Mutating a minibinder against a RelE/ParE family toxin

A tryptophan on a β-strand is the landmark of this site on a type II toxin-antitoxin system RelE/ParE family toxin from Sphingomonas naphthae. Beside it, helices present leucines, a histidine and a run of acidic side chains. The binder is a helical miniprotein of 71 residues.

Target sequence: MRIVWTGPAEADLGVTDDYWAQYSEESADAMLLRIHSAAAFLTGMPHAGQRLEDTAARKWTVRGTNYVLLYRVIGERLDILRVHHAAEDWRTFPE

Starting binder: QPREMTTEDFYLWLAVRVAERADRGTRSEADARRRFREILGRLTSDPETRRNADEFFDRGLEVVAERARAQ

Predicted structure:
């Protein structure tokens, strides 16, 4: 099973990188790594995410973050549709 | 159609992002290359992909250069 990032998901990754890079390159790298690792985990457990009502899409919270992957399984593809950030997390930066 | 990004496209996408930091003067190219190797090594355990880190980064530099010329 292979990961495919959609155009919207790629744009979301760019926003994520821009946001965390303001604090440090290390923070941006760590966040992108966690997001990618969550997608990789889902290739081994594609139905682990909560299915959204009336859709084929599922959501999965990226461990240790407020990011949620919106994804869909299509044959041998794991399509990442969105990388969504809950607004609350951005306000909890280190003191 | 909307662009799709596979895992190798993700590595290139990341190389472009890291190379952009070097182009903007926040990090030397050599330091940016070393950092990309480190990040890629954490993204995958595949030895062939890891050996290709410099090729991904060189391609990222090309993309940044192409974008600069288009402006």

All structures here are computed, and each change in binding reflects a model's assessment of the predicted interface, with nothing measured.

At the start, the binder's M5 pairs its backbone with the target's W5. The binder's first helix lays F10 and W13 against the target's L13 and points R17 and R21 toward acidic residues, while its second helix covers the target's L33. Each variant is made from the running best, initially this design, and its mutations carry forward only if it takes that place.

1. T7I/L43V changes the binder's T7, which grazes the target's I3 and H36, and L43, which rests against the target's L33 and H36. This variant's predicted binding greatly underperforms the running best. I7 gains no firmer hold, and V43 keeps H36 but loses L33. Valine may be too short here, though either mutation could be responsible.

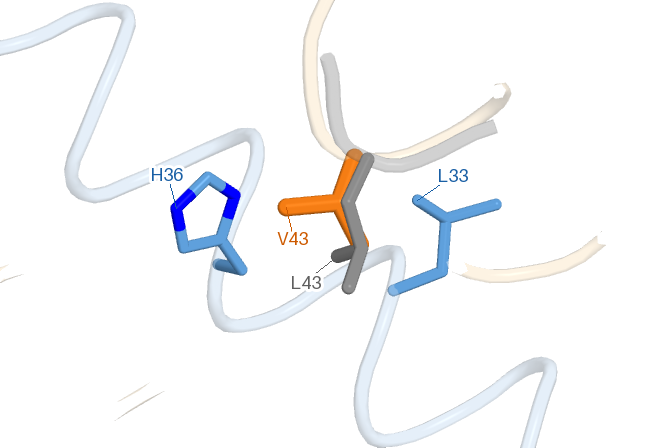
L43V beside the target's L33 and H36, with the old side chain gray, the new one orange and target residues blue. These views use one predicted model apiece and draw its polar contacts as dashes; the text counts only contacts that most of the models share.

2. Q1N/T7E alters the binder's Q1, which has no lasting target contact, and the same lightly engaged T7. Here the takeaway is that predicted binding improves, making this the running best. E7 lies against the target's I3 and H36 and hydrogen-bonds to the histidine, while N1 stays free. Glutamate's reach and polar tip are the likelier cause, although the mutations are not tested separately.

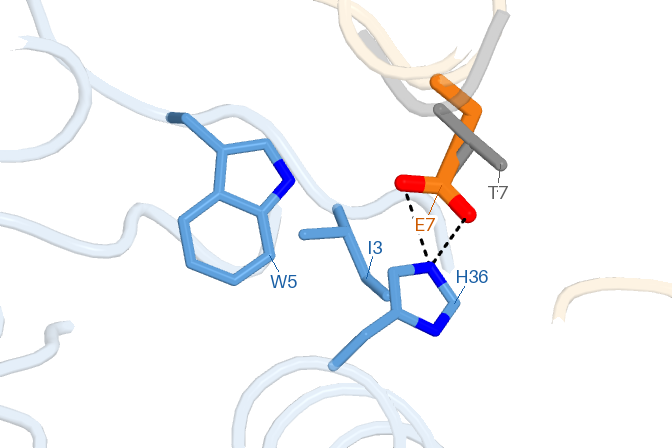
T7E with the target's I3, W5 and H36.

3. I39E/L43P replaces neighbors on the binder's second helix: I39, against the target's D29 and L33, and L43, against L33 and H36. Modelled binding trails that of the running best by a wide margin. E39 keeps isoleucine's partners but brings a negative charge toward D29. P43 loses touch with the target, and proline, lacking a backbone NH, tends to disrupt helices. Either could account for the drop.

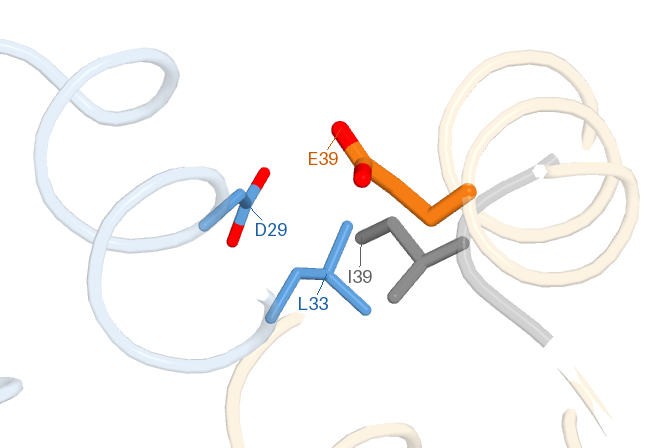
I39E with the target's D29 and L33.

4. F10L shrinks the binder side chain that touches the target's W5, L13 and H36. The variant's predicted binding outperforms the running best, which it replaces. L10 retains only W5, and the binder's R21 loses its salt bridge to the target's D17, so a longer contact list is no explanation. The binder's E7 does shift, no longer lying against H36 but hydrogen-bonding to both it and W5. Perhaps leucine leaves the glutamate more room.

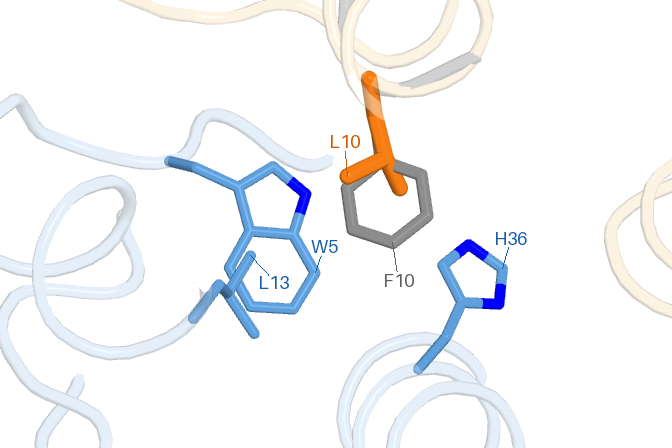
F10L among the target's W5, L13 and H36.

5. R3P/R35Y changes the binder's R3, now only brushing the target's G7, and R35, which forms a salt bridge with the target's D29. The takeaway for this pair is that computed binding deteriorates. P3 still brushes G7, while Y35 touches the target's E25 and D29 and hydrogen-bonds to the latter. Losing positive charge near an acidic surface may cost something, but so might stiffening the loop with proline.

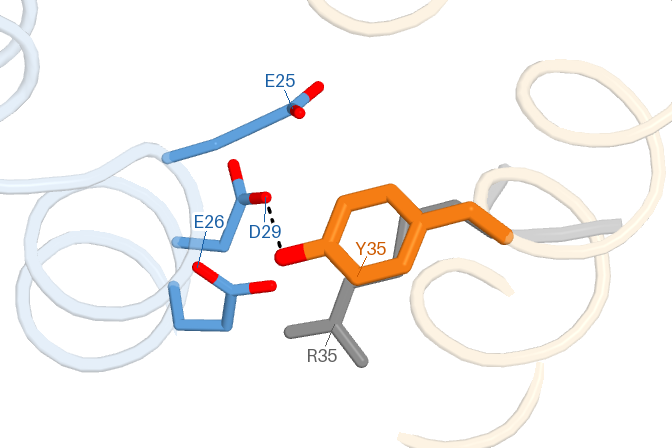
R35Y with the target's E25, E26 and D29.

6. P2G swaps out a proline in the binder's opening loop that has no persistent target contact. Predicted binding resembles that of the running best, which stays in place. G2 is equally detached, so flexibility here seems to matter little.

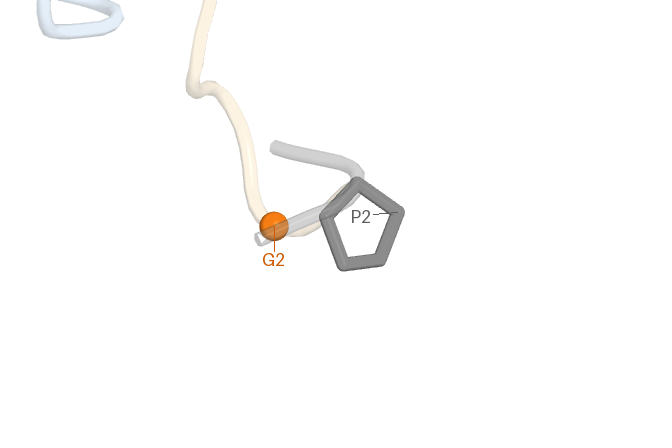
P2G, with the old binder laid onto the new pose and no target residue near enough to draw.

7. R21D reverses the charge of a binder arginine that forms salt bridges with the target's E25 and D29. In the model, this variant's binding severely underperforms the running best. D21 puts a carboxylate close to E25, and the binder's T26 and R27 lose their respective links to the target's E25 and E26. Repulsion replacing attraction probably unsettles this whole patch.

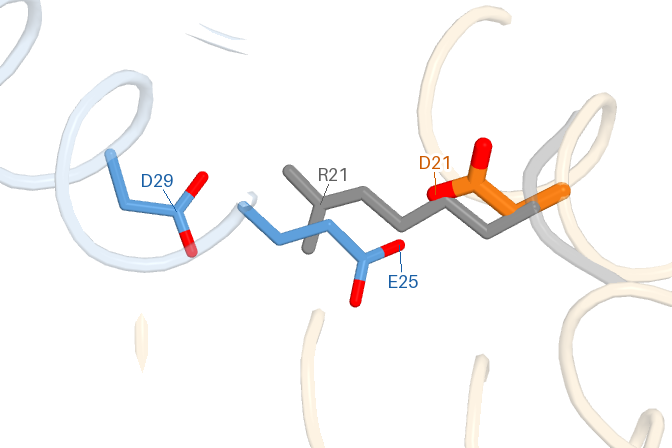
R21D with the target's E25 and D29.

8. R21H gives the same binder position, arginine's bridge to the target's E25 and D29, a shorter and mostly neutral side chain. The takeaway is that predicted binding deteriorates, though less than with aspartate. H21 touches and hydrogen-bonds to E25 but forms no salt bridge. The order of arginine, histidine, then aspartate suggests that this position rewards positive charge.

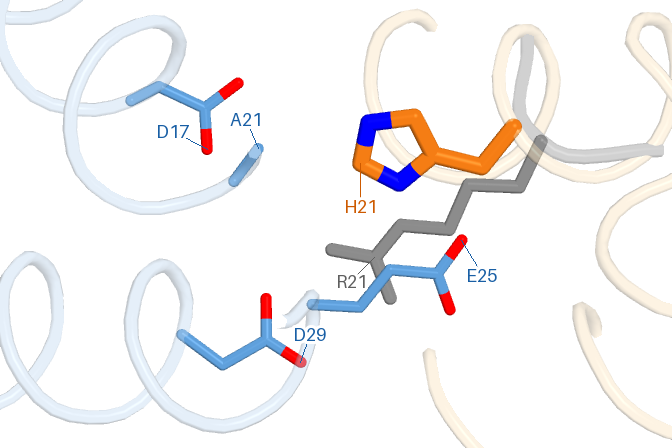
R21H with the target's D17, A21, E25 and D29.

9. E7M replaces the binder glutamate that leans on the target's I3 and hydrogen-bonds to W5 and H36. Computed binding falls far behind that of the running best. M7 nestles against I3 and H36, but the hydrogen bonds are gone. Because methionine has similar reach and is the only mutation, the carboxylate appears to be what matters.

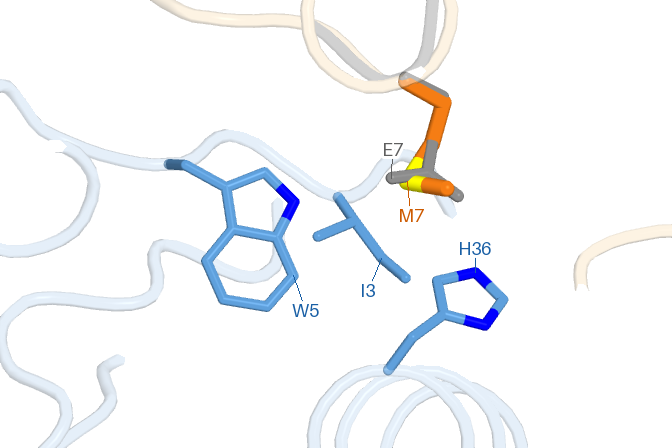
E7M with the target's I3, W5 and H36.

10. V18M/R51A changes residues in the binder's first and third helices, neither in steady contact with the target. This variant's predicted binding parallels the running best, and it is not kept. M18 just reaches the target's D29 and A51 touches nothing, so both probably remain peripheral.

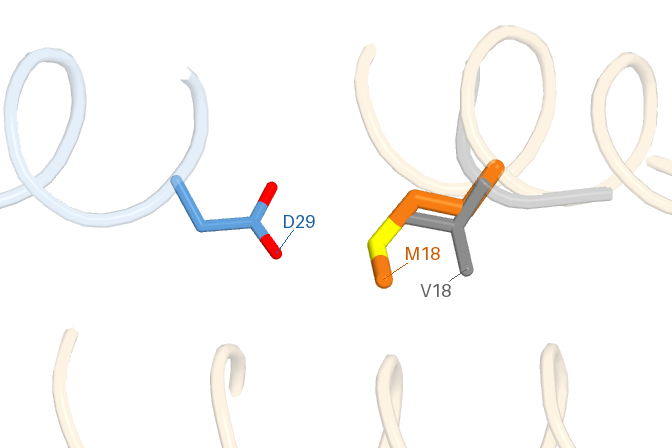
V18M near the target's D29.

11. R27K exchanges a binder loop arginine that lies along the target's E25 and forms salt bridges with E25 and E26. The takeaway is that modelled binding holds steady, leaving the running best unchanged. K27 fits less closely against E25 but preserves the bridges, suggesting that either positive side chain serves.

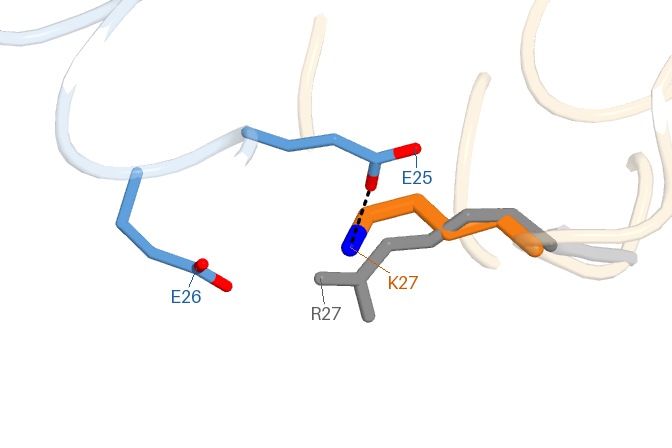
R27K with the target's E25 and E26.

12. E7D/L10F shortens the binder's E7, which touches the target's I3 and hydrogen-bonds to W5 and H36, and restores phenylalanine at L10, which touches W5. Predicted binding trails that of the running best. F10 regains the target's L13 and H36, while D7 only skims I3 and H36, without hydrogen bonds. Aspartate is probably too short, but this variant also undoes the favorable F10L, so the loss cannot be assigned to D7 alone.

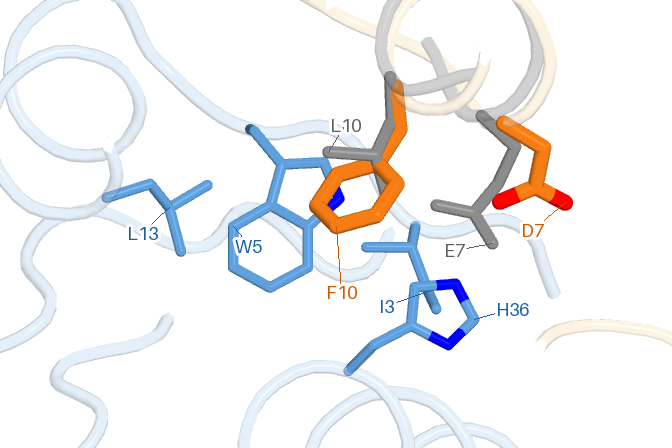
E7D/L10F with the target's I3, W5, L13 and H36.

13. E4P removes a binder glutamate that touches the target's V4 and forms a salt bridge with R77, while sitting near the like-charged D79. The variant's computed binding parallels the running best, so E4 stays. P4 keeps V4 and gives up both the attraction and the repulsion, which may roughly cancel.

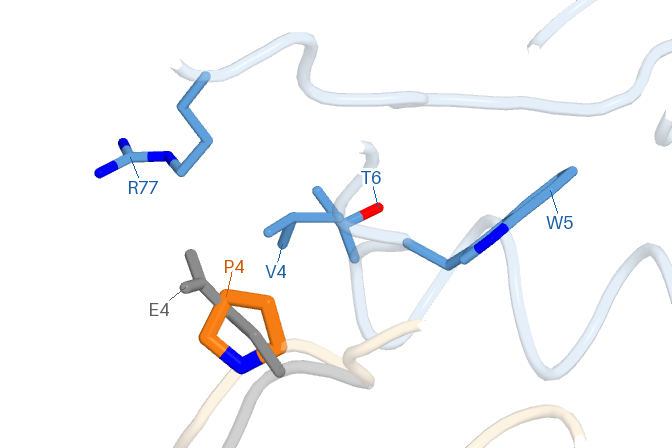
E4P with the target's V4, W5, T6 and R77.

14. R27K/S28T again changes the binder's R27, partner of the target's E25 and E26, along with S28, which has no regular contact. The takeaway is that predicted binding holds steady, and neither mutation is kept. K27 maintains the salt bridges, T28 stays clear, and the binder's R24 gains a bridge to E25. That addition brings no evident benefit, perhaps because E25 already has positive partners.

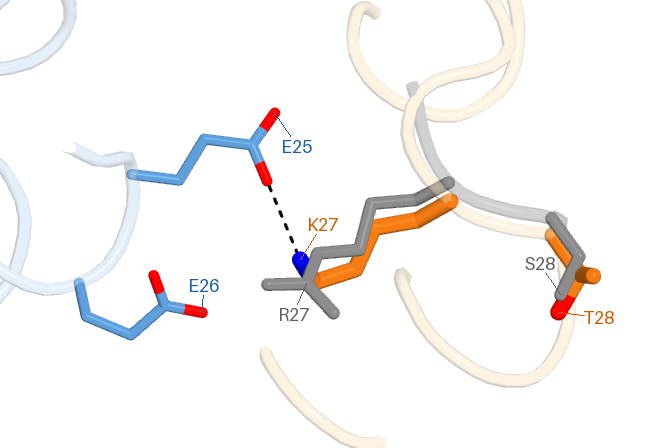
R27K/S28T with the target's E25 and E26.

15. E7K/I39M reverses the charge of the binder's E7, which engages the target's I3, W5 and H36, and replaces I39, which touches D29 and L33. Modelled binding lags far behind that of the running best. K7 only grazes I3, and M39 keeps D29 but loses L33. Lysine cannot accept the hydrogen bonds that glutamate does, a likely cause given E7M, though I39M may contribute.

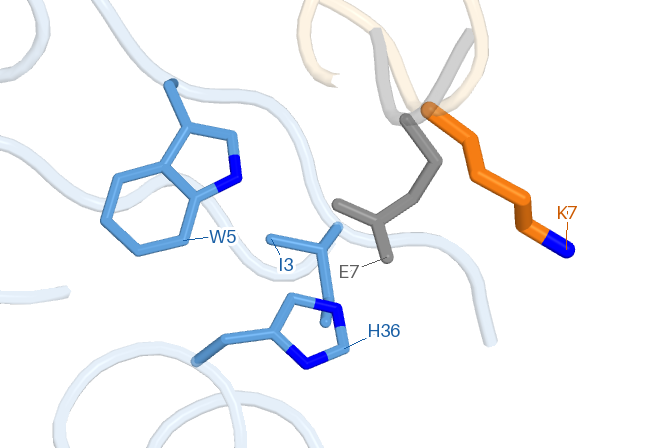
E7K with the target's I3, W5 and H36.

16. E55D shortens a residue in the binder's third helix that makes no sustained target contact. This variant's predicted binding parallels the running best, and it is set aside. D55 also stays off the interface, as expected for a conservative change away from the target.

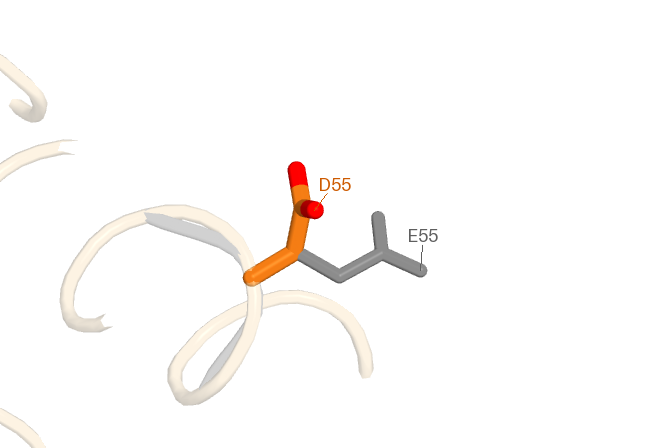
E55D, with no target residue close enough to draw.

17. R35N/L43Y replaces the binder's R35, salt-bridged to the target's D29, and L43, which sits against L33 and H36. The takeaway is that computed binding holds steady, so the running best stands. N35 makes only glancing contact with D29, while Y43 keeps leucine's partners and adds a hydrogen bond to the backbone of L33. A gain at 43 may offset a loss at 35, or both mutations may simply be tolerated.

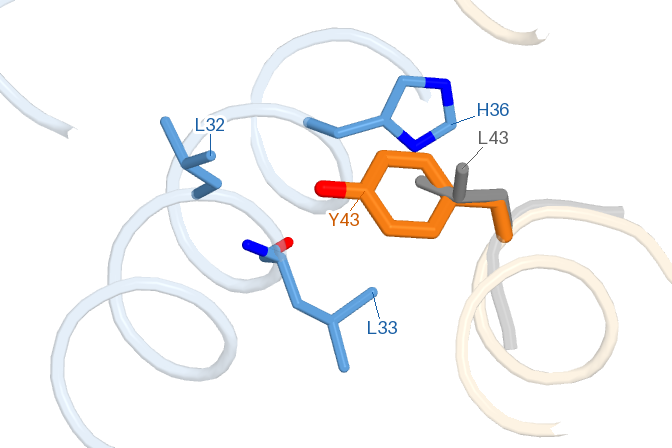
L43Y with the target's L32, L33 and H36.

The overall best is variant 4, carrying Q1N/T7E/F10L. Its predicted binding is far better than that of the starting design, and the model is confident in its interface.

Final binder: NPREMTEEDLYLWLAVRVAERADRGTRSEADARRRFREILGRLTSDPETRRNADEFFDRGLEVVAERARAQ

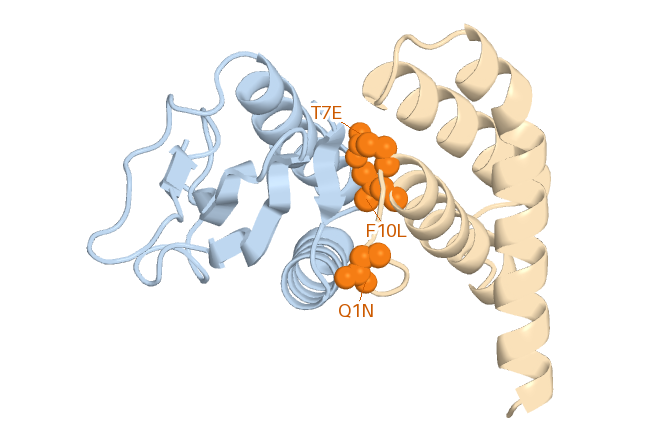
The final complex, with the target pale blue, the binder pale orange and side chains that differ from the start as orange spheres.

Against this target, the predictions favor glutamate at binder position 7, long enough to accept hydrogen bonds from the target's W5 and H36, with leucine in preference to phenylalanine at 10. Across the target's acidic patch of E25, E26 and D29, they favor arginine at binder position 21 and accept arginine or lysine at 27. Near the target's L33 and H36, isoleucine at 39 and a large side chain at 43, leucine or possibly tyrosine, look suitable, although that evidence comes from paired mutations. The binder's M5, W13, R17 and R42 also line the interface but are never mutated, so their importance is inferred from contacts alone.

The predictions argue most clearly against losing the glutamate at 7 or the positive charge at 21, especially by putting an acid there. More tentatively, they discourage valine or proline at 43 and an acid at 39. Mutations away from the interface offer little predicted gain, and extra contacts alone are a poor guide to a better design.